The site on KdsC, a bacterial 3-deoxy-D-manno-octulosonate 8-phosphate phosphatase, poses a problem of mixed chemistry. Its C-terminal helix, N-terminus and a nearby loop put greasy side chains beside charges and exposed backbone, so a binder must cover nonpolar surface without stranding polar groups. All structures and outcomes here are computed predictions, with no laboratory measurement behind them.

Target sequence: MKEIKLIVYDFDGVMTDNHVFVDENGKETVMVNRGDGWGVNMIRALGIRQVIISTEVNPVVEKRANKLKLDVIHGVDDKRITLIKYCEQEGIDLQDVMYIGNDLNDYEAMNVVGVKGVPADAEPEVKKIADWVSRKNGGDGVVRDLARTLSEVASV

Starting 86-residue minibinder: MKRLKKQSPAEFRAEALAFKARNPEIAPDDPEELEEIIRFLYRVKKAHRENPSLVLYQQAIDRLARKFPQNAEFIYAFWAEILKEL

In silico complex, binder last:
Amino acid sequence: MKEIKLIVYDFDGVMTDNHVFVDENGKETVMVNRGDGWGVNMIRALGIRQVIISTEVNPVVEKRANKLKLDVIHGVDDKRITLIKYCEQEGIDLQDVMYIGNDLNDYEAMNVVGVKGVPADAEPEVKKIADWVSRKNGGDGVVRDLARTLSEVASV
Amino acid sequence: MKRLKKQSPAEFRAEALAFKARNPEIAPDDPEELEEIIRFLYRVKKAHRENPSLVLYQQAIDRLARKFPQNAEFIYAFWAEILKEL
Repeated sequence: MKEIKLIVYDFDGVMTDNHVFVDENGKETVMVNRGDGWGVNMIRALGIRQVIISTEVNPVVEKRANKLKLDVIHGVDDKRITLIKYCEQEGIDLQDVMYIGNDLNDYEAMNVVGVKGVPADAEPEVKKIADWVSRKNGGDGVVRDLARTLSEVASV
Repeated sequence: MKRLKKQSPAEFRAEALAFKARNPEIAPDDPEELEEIIRFLYRVKKAHRENPSLVLYQQAIDRLARKFPQNAEFIYAFWAEILKEL
């Protein structure tokens, strides 16, 4: 692997803290971190592509992605298959991908990429295979923490 | 566990020059390239101390070696020494 060319984010548990406010009509609201907006912009400035891949169907994922000017594929059934198809379409080698996931439904996708990242509070099974562990819990600025790390070592 | 103390850029530079003196056959010839290599390796060492990741920082070392291919052996040998400290 030469360099990271694409970073893939799960939404829930990475950009959110995995808590959901649910009202009596079933409307779901999530909390996102403003610092991750800075993180996404810093990583974009490094020339690294970024995408959200999420099983979540709720439009909040797309609305957050649009605000951050990120590509998004949400409501997916299988994150691994979706990731592979996306990388084929975009001409990106999976070994040049970093995947940030937090839970068991990320495990198979994480196993096919070159770099595996997790929030500090990720499930034990995915933490065990991680190459990078954020100092931040999900929703607490994981993307900004990653951006700090990458920015320190990006320019020669 | 906590790192005992923060290394200054000047202290790291001294470490790099000592390593260069011990390894004259792989030592960089160009002083400007040497200083650039030292400065970048300091940033990578510092980043690794704050949040370890062998994969991410090895990628950075590989990038440095591609930029200075004549100095690649020095870069990799010194990085291996740095990792013994971390």

Each variant edits the incumbent, the best binder so far, and is compared with it.

## Variant 1: F40L and Y57K

The binder's F40 rests on target V153, S155 and V156, and its Y57 on target T149 and V153. Does binding survive F40L with Y57K intact?

No, predicted binding weakens sharply, and no reliable pose emerges. Lysine's charge may suit that largely nonpolar patch poorly, though this variant cannot separate the edits.

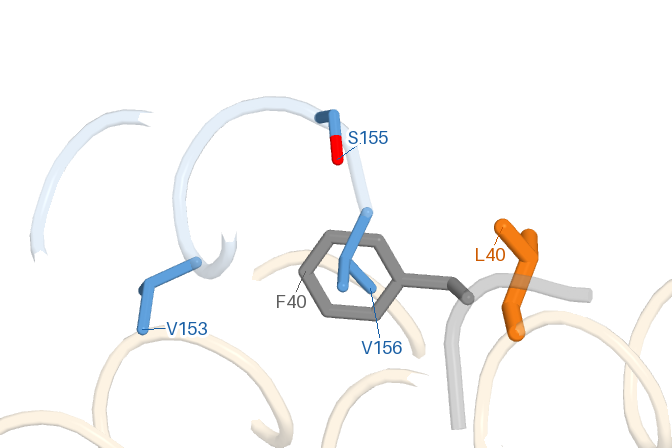
F40L near target V153, S155 and V156, with the old side chain gray, the new one orange and target residues blue. Each close-up shows one of several predicted models, with close polar atoms joined by dashes; only those that persist from model to model count as bonds in the text.

## Variant 2: Q59M

Q59, in the binder's third helix, touches target M1. What does Q59M do to the strength of the complex?

It strengthens the modelled complex and is carried forward. M59 lies against target E3 and I4, while binder L56 gains target L150 and binder L64 gains target V156. Flexible, nonpolar methionine probably suits the isoleucine better than an amide does.

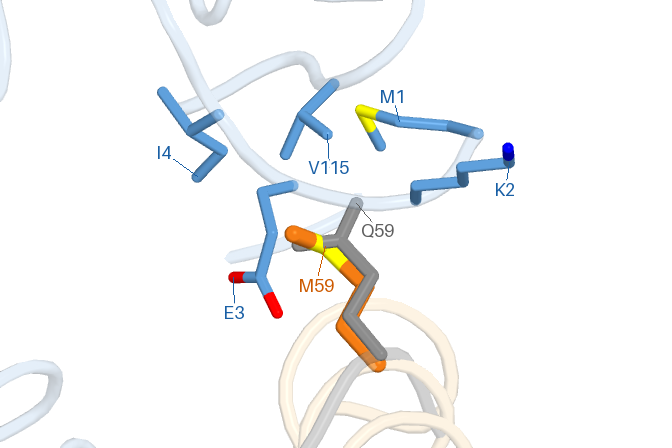
Q59M beside target M1, E3 and I4.

## Variant 3: F40L and K67R

Binder F40 covers target V153, S155 and V156, and binder K67 also meets that last valine. Does F40L with K67R improve on the incumbent?

Yes, predicted binding improves, and both edits stay. The new side chains only graze the target, but binder R43 trades backbone hydrogen bonds for a salt bridge to target E152 and a hydrogen bond to target S155. The benefit may therefore be indirect.

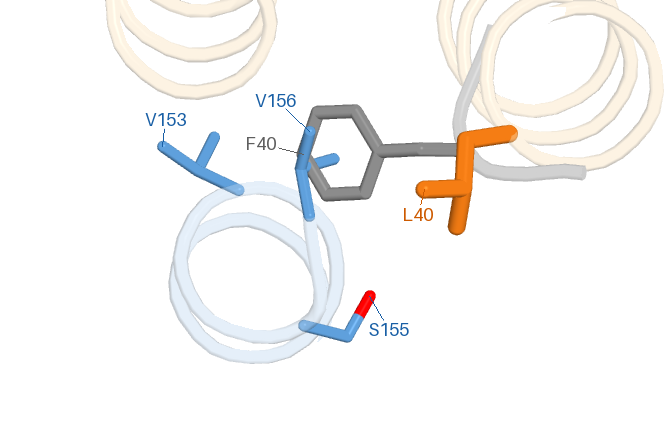
F40L beside target V153, S155 and V156.

## Variant 4: R43D and R63Y

Binder R43 holds target E152 and S155, while binder R63 pairs with target E3 and hydrogen-bonds to the backbone of target V153 and A154. Does binding withstand R43D with R63Y?

No, it is predicted to fall steeply, leaving no dependable pose. Both salt bridges become impossible, and aspartate probably repels target E152.

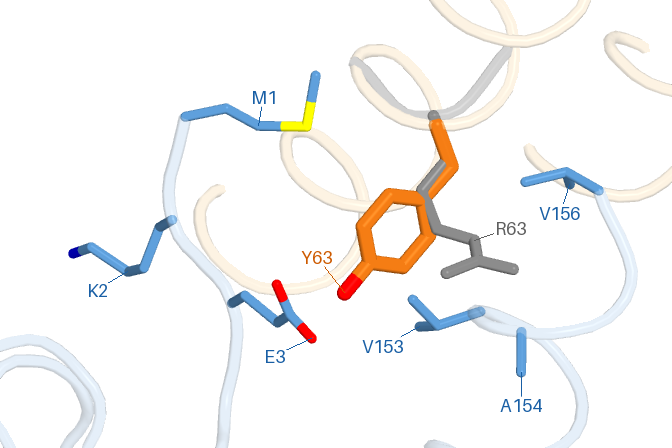
R63Y near target E3, V153 and A154.

## Variant 5: A47I and L56F

Binder A47, in the second helix, touches target E152, and binder L56, in the third, sits against target W132 and L150. How do A47I and L56F affect the complex?

They weaken it in the prediction. I47 adds target V153, and F56 adds target L146, T149 and V153, but binder R43 loses its salt bridge and binder S53 and Y57 lose packing. The extra bulk seems to displace its neighbours.

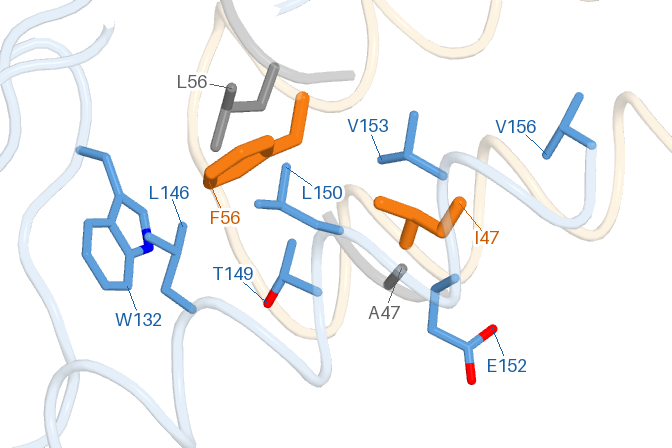
L56F and A47I among target W132, L150, E152 and V153.

## Variant 6: N51E and L56F

The binder's loop residue N51 touches target R135 and hydrogen-bonds to target T149, while its L56 meets target W132 and L150. Is binding better with N51E and L56F?

No, computed binding declines greatly. E51 pairs with target R148 but approaches target D145, a like charge. F56 again spreads across the site, and binder S53 loses its hold on target D131 and W132. Repulsion may compound crowding.

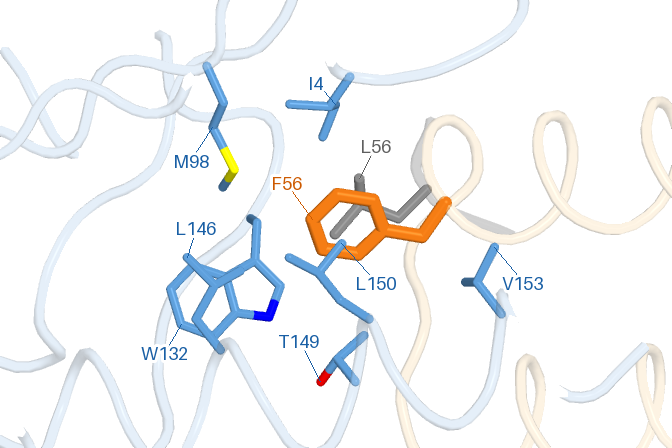
L56F among target M98, W132, L146 and L150.

## Variant 7: L56F and A60L

Binder L56 contacts target W132 and L150, and one turn along, binder A60 contacts target V153. Does binding come through L56F and A60L unharmed?

No, predicted binding is far weaker, with no trustworthy placement. Enlarging both side chains plausibly holds the helix away from the target.

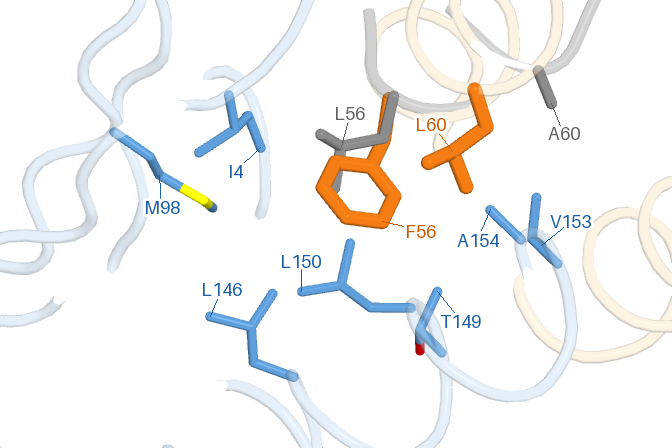
L56F and A60L near target L150, V153 and A154.

## Variant 8: P52K and L56Y

Binder P52 brushes target W132, while binder L56 nestles against that tryptophan and target L150. What do P52K and L56Y do to the complex?

They greatly reduce its predicted strength, and the pose is uncertain. Tyrosine may crowd the site as phenylalanine appears to, and losing proline could loosen the binder's loop.

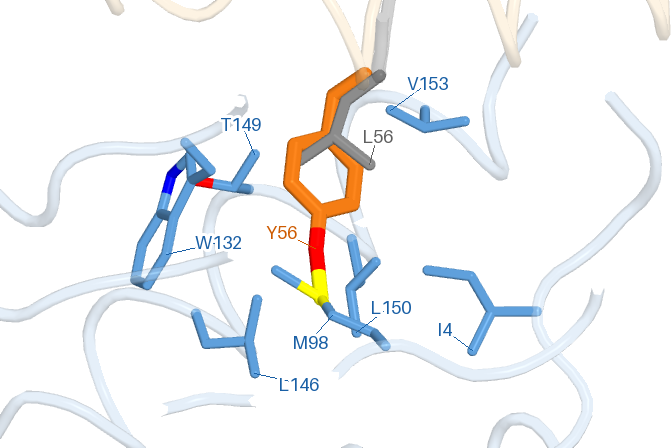
L56Y among target W132, L146 and L150.

## Variant 9: M59V and R66F

Binder M59 lies against target M1, E3 and I4, and binder R66 forms a salt bridge with target E3. Do M59V and R66F improve binding?

No, expected binding drops markedly, and no convincing pose appears. Valine is shorter than methionine and less comfortable in a helix, which may matter, but phenylalanine could also contribute.

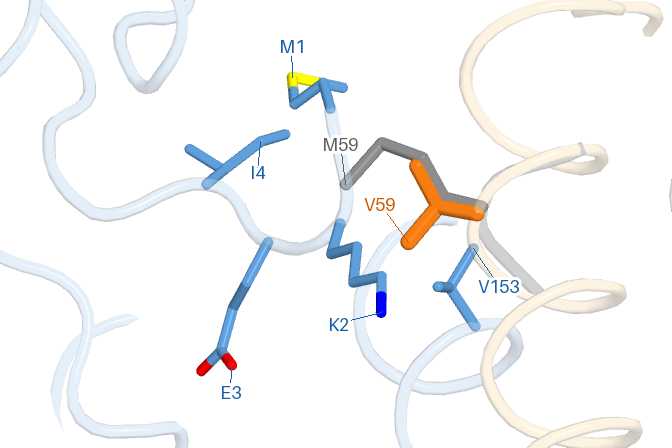
M59V beside target M1, E3 and I4.

## Variant 10: S53Y

In the binder's loop, S53 hydrogen-bonds to the backbone of target D131 and touches target W132. Does binding survive S53Y?

No, this edit alone severely weakens predicted binding and leaves the pose unresolved. Serine probably fits because it is small, whereas tyrosine carries its hydroxyl too far out to make the same bond.

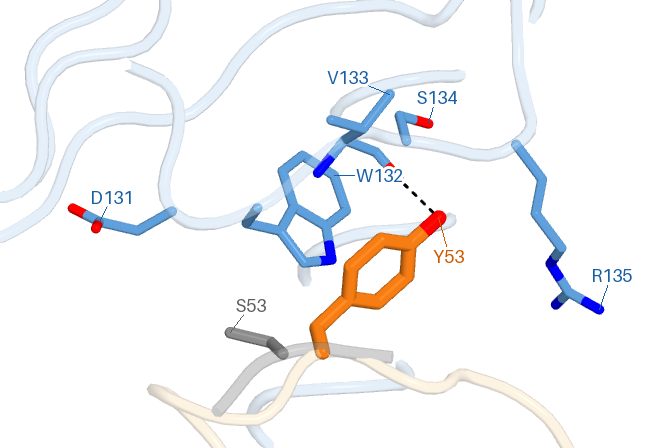
S53Y beside target D131, W132 and R135.

## Variant 11: V55H and R67V

Binder V55 rests on target V115 and D131, while binder R67 skims target V156. How does the complex fare with V55H and R67V?

It is predicted to be much weaker, with no settled arrangement. Larger, more polar histidine may fit valine's place badly, although neither edit is tested alone.

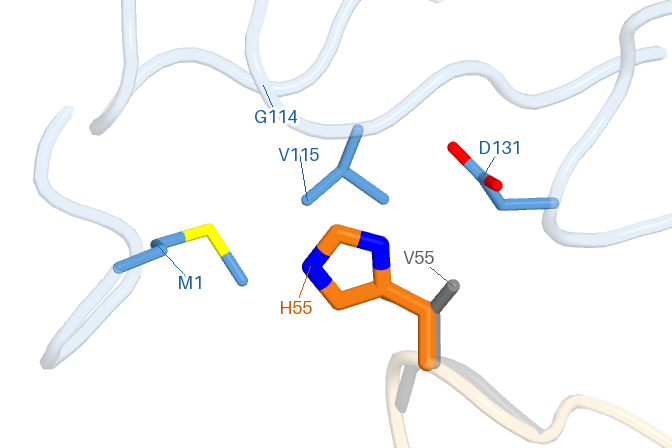
V55H beside target V115 and D131.

## Variant 12: S53F and R63Q

Binder S53 bonds to the backbone of target D131. Binder R63 bonds to that of target V153 and A154 and pairs with target E3. Does S53F with R63Q beat the incumbent?

No, modelled binding is far poorer, and its contacts are uncertain. Phenylalanine likely shares tyrosine's size problem, while glutamine lacks arginine's reach and charge.

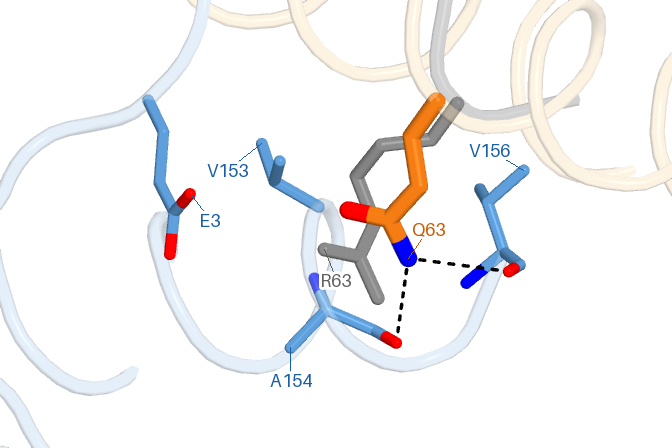
R63Q near target E3, V153 and A154.

## Variant 13: Y57N and R63Q

Binder Y57 covers target T149 and V153, and binder R63 engages target E3 and the end of the target's last helix. Is binding preserved with Y57N and R63Q?

No, the prediction shows a large loss and no credible pose. Two shorter amides probably give up both aromatic packing and arginine's hold on backbone carbonyls.

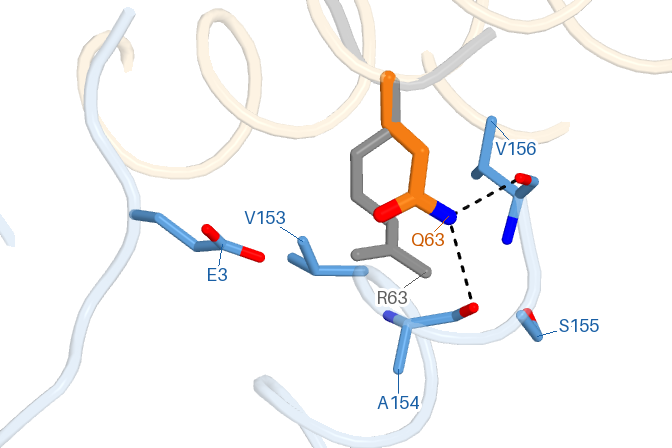
R63Q near target V153, A154 and S155.

## Variant 14: K20A and R66V

K20, in the binder's first helix, has no lasting target contact, while its R66 pairs with target E3. What do K20A and R66V do to the strength of the complex?

They raise its predicted strength, and both are kept. V66 just grazes target M1, binder M59 exchanges target M1 and E3 for K2, and binder R63 picks up target M1. The salt bridge appears dispensable. Repacking or alanine's preference for helices might explain the gain.

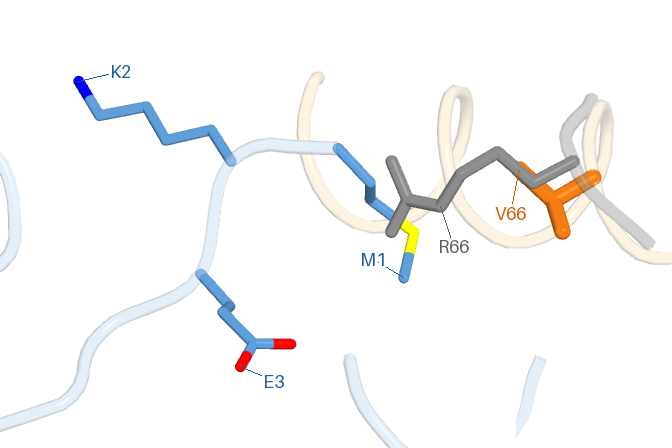
R66V beside target M1, K2 and E3.

## Variant 15: A47T and E50L

In the binder's second helix, A47 lightly touches target E152, and E50 scarcely reaches target R135. Does A47T with E50L improve on the incumbent?

No, predicted binding declines sharply. T47 settles against target E152, and L50 stays at the fringe of target R135. These contacts do not explain so large a loss.

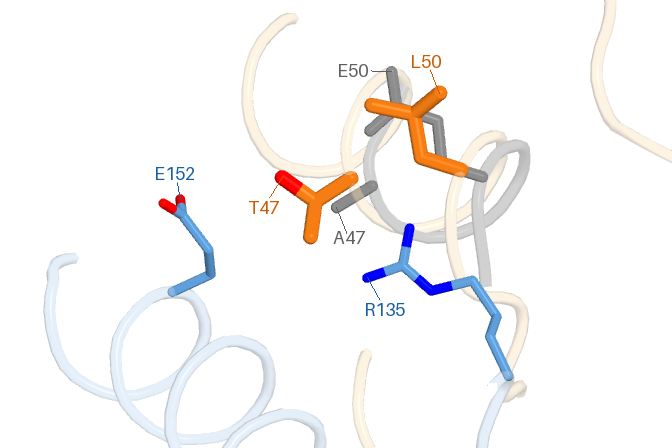
A47T and E50L near target R135 and E152.

## What the target wants

Variant 14 is the best overall, with predicted binding far better than the start's. It carries K20A, F40L, Q59M, R66V and K67R.

Final sequence: MKRLKKQSPAEFRAEALAFAARNPEIAPDDPEELEEIIRLLYRVKKAHRENPSLVLYQMAIDRLAVRFPQNAEFIYAFWAEILKEL

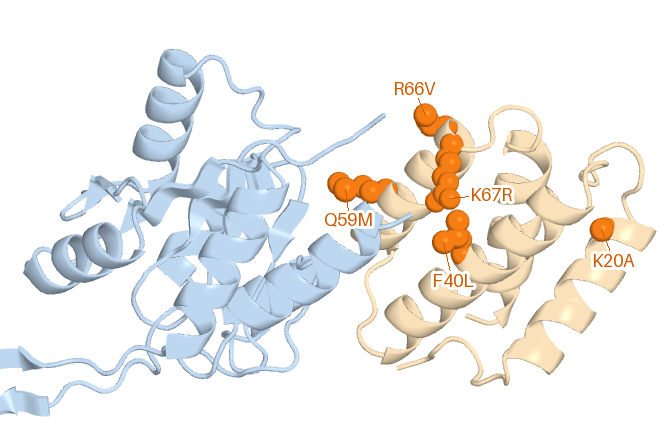
The final complex, with the target pale blue, the binder pale orange and side chains that differ from the start as orange spheres.

The predictions favor a closely fitted, largely nonpolar face on the binder's third helix: valine at 55 against target V115, leucine at 56 against target W132 and L150, tyrosine at 57 and alanine at 60 against target V153, and methionine at 59 against target I4.

Around that face they favor polar anchors: asparagine at 51 beside target R135, serine at 53 for the backbone of target D131, arginine at 43 for target E152 and S155, and arginine at 63 for the backbone of target V153 and A154.

They disfavor extra bulk at binder positions 53, 56 and 60, acids at 43 and 51, polar replacements at 55 and 57, and the pairing of A47T with E50L. Only Q59M and S53Y are tested singly, so the other preferences remain inferences from paired edits.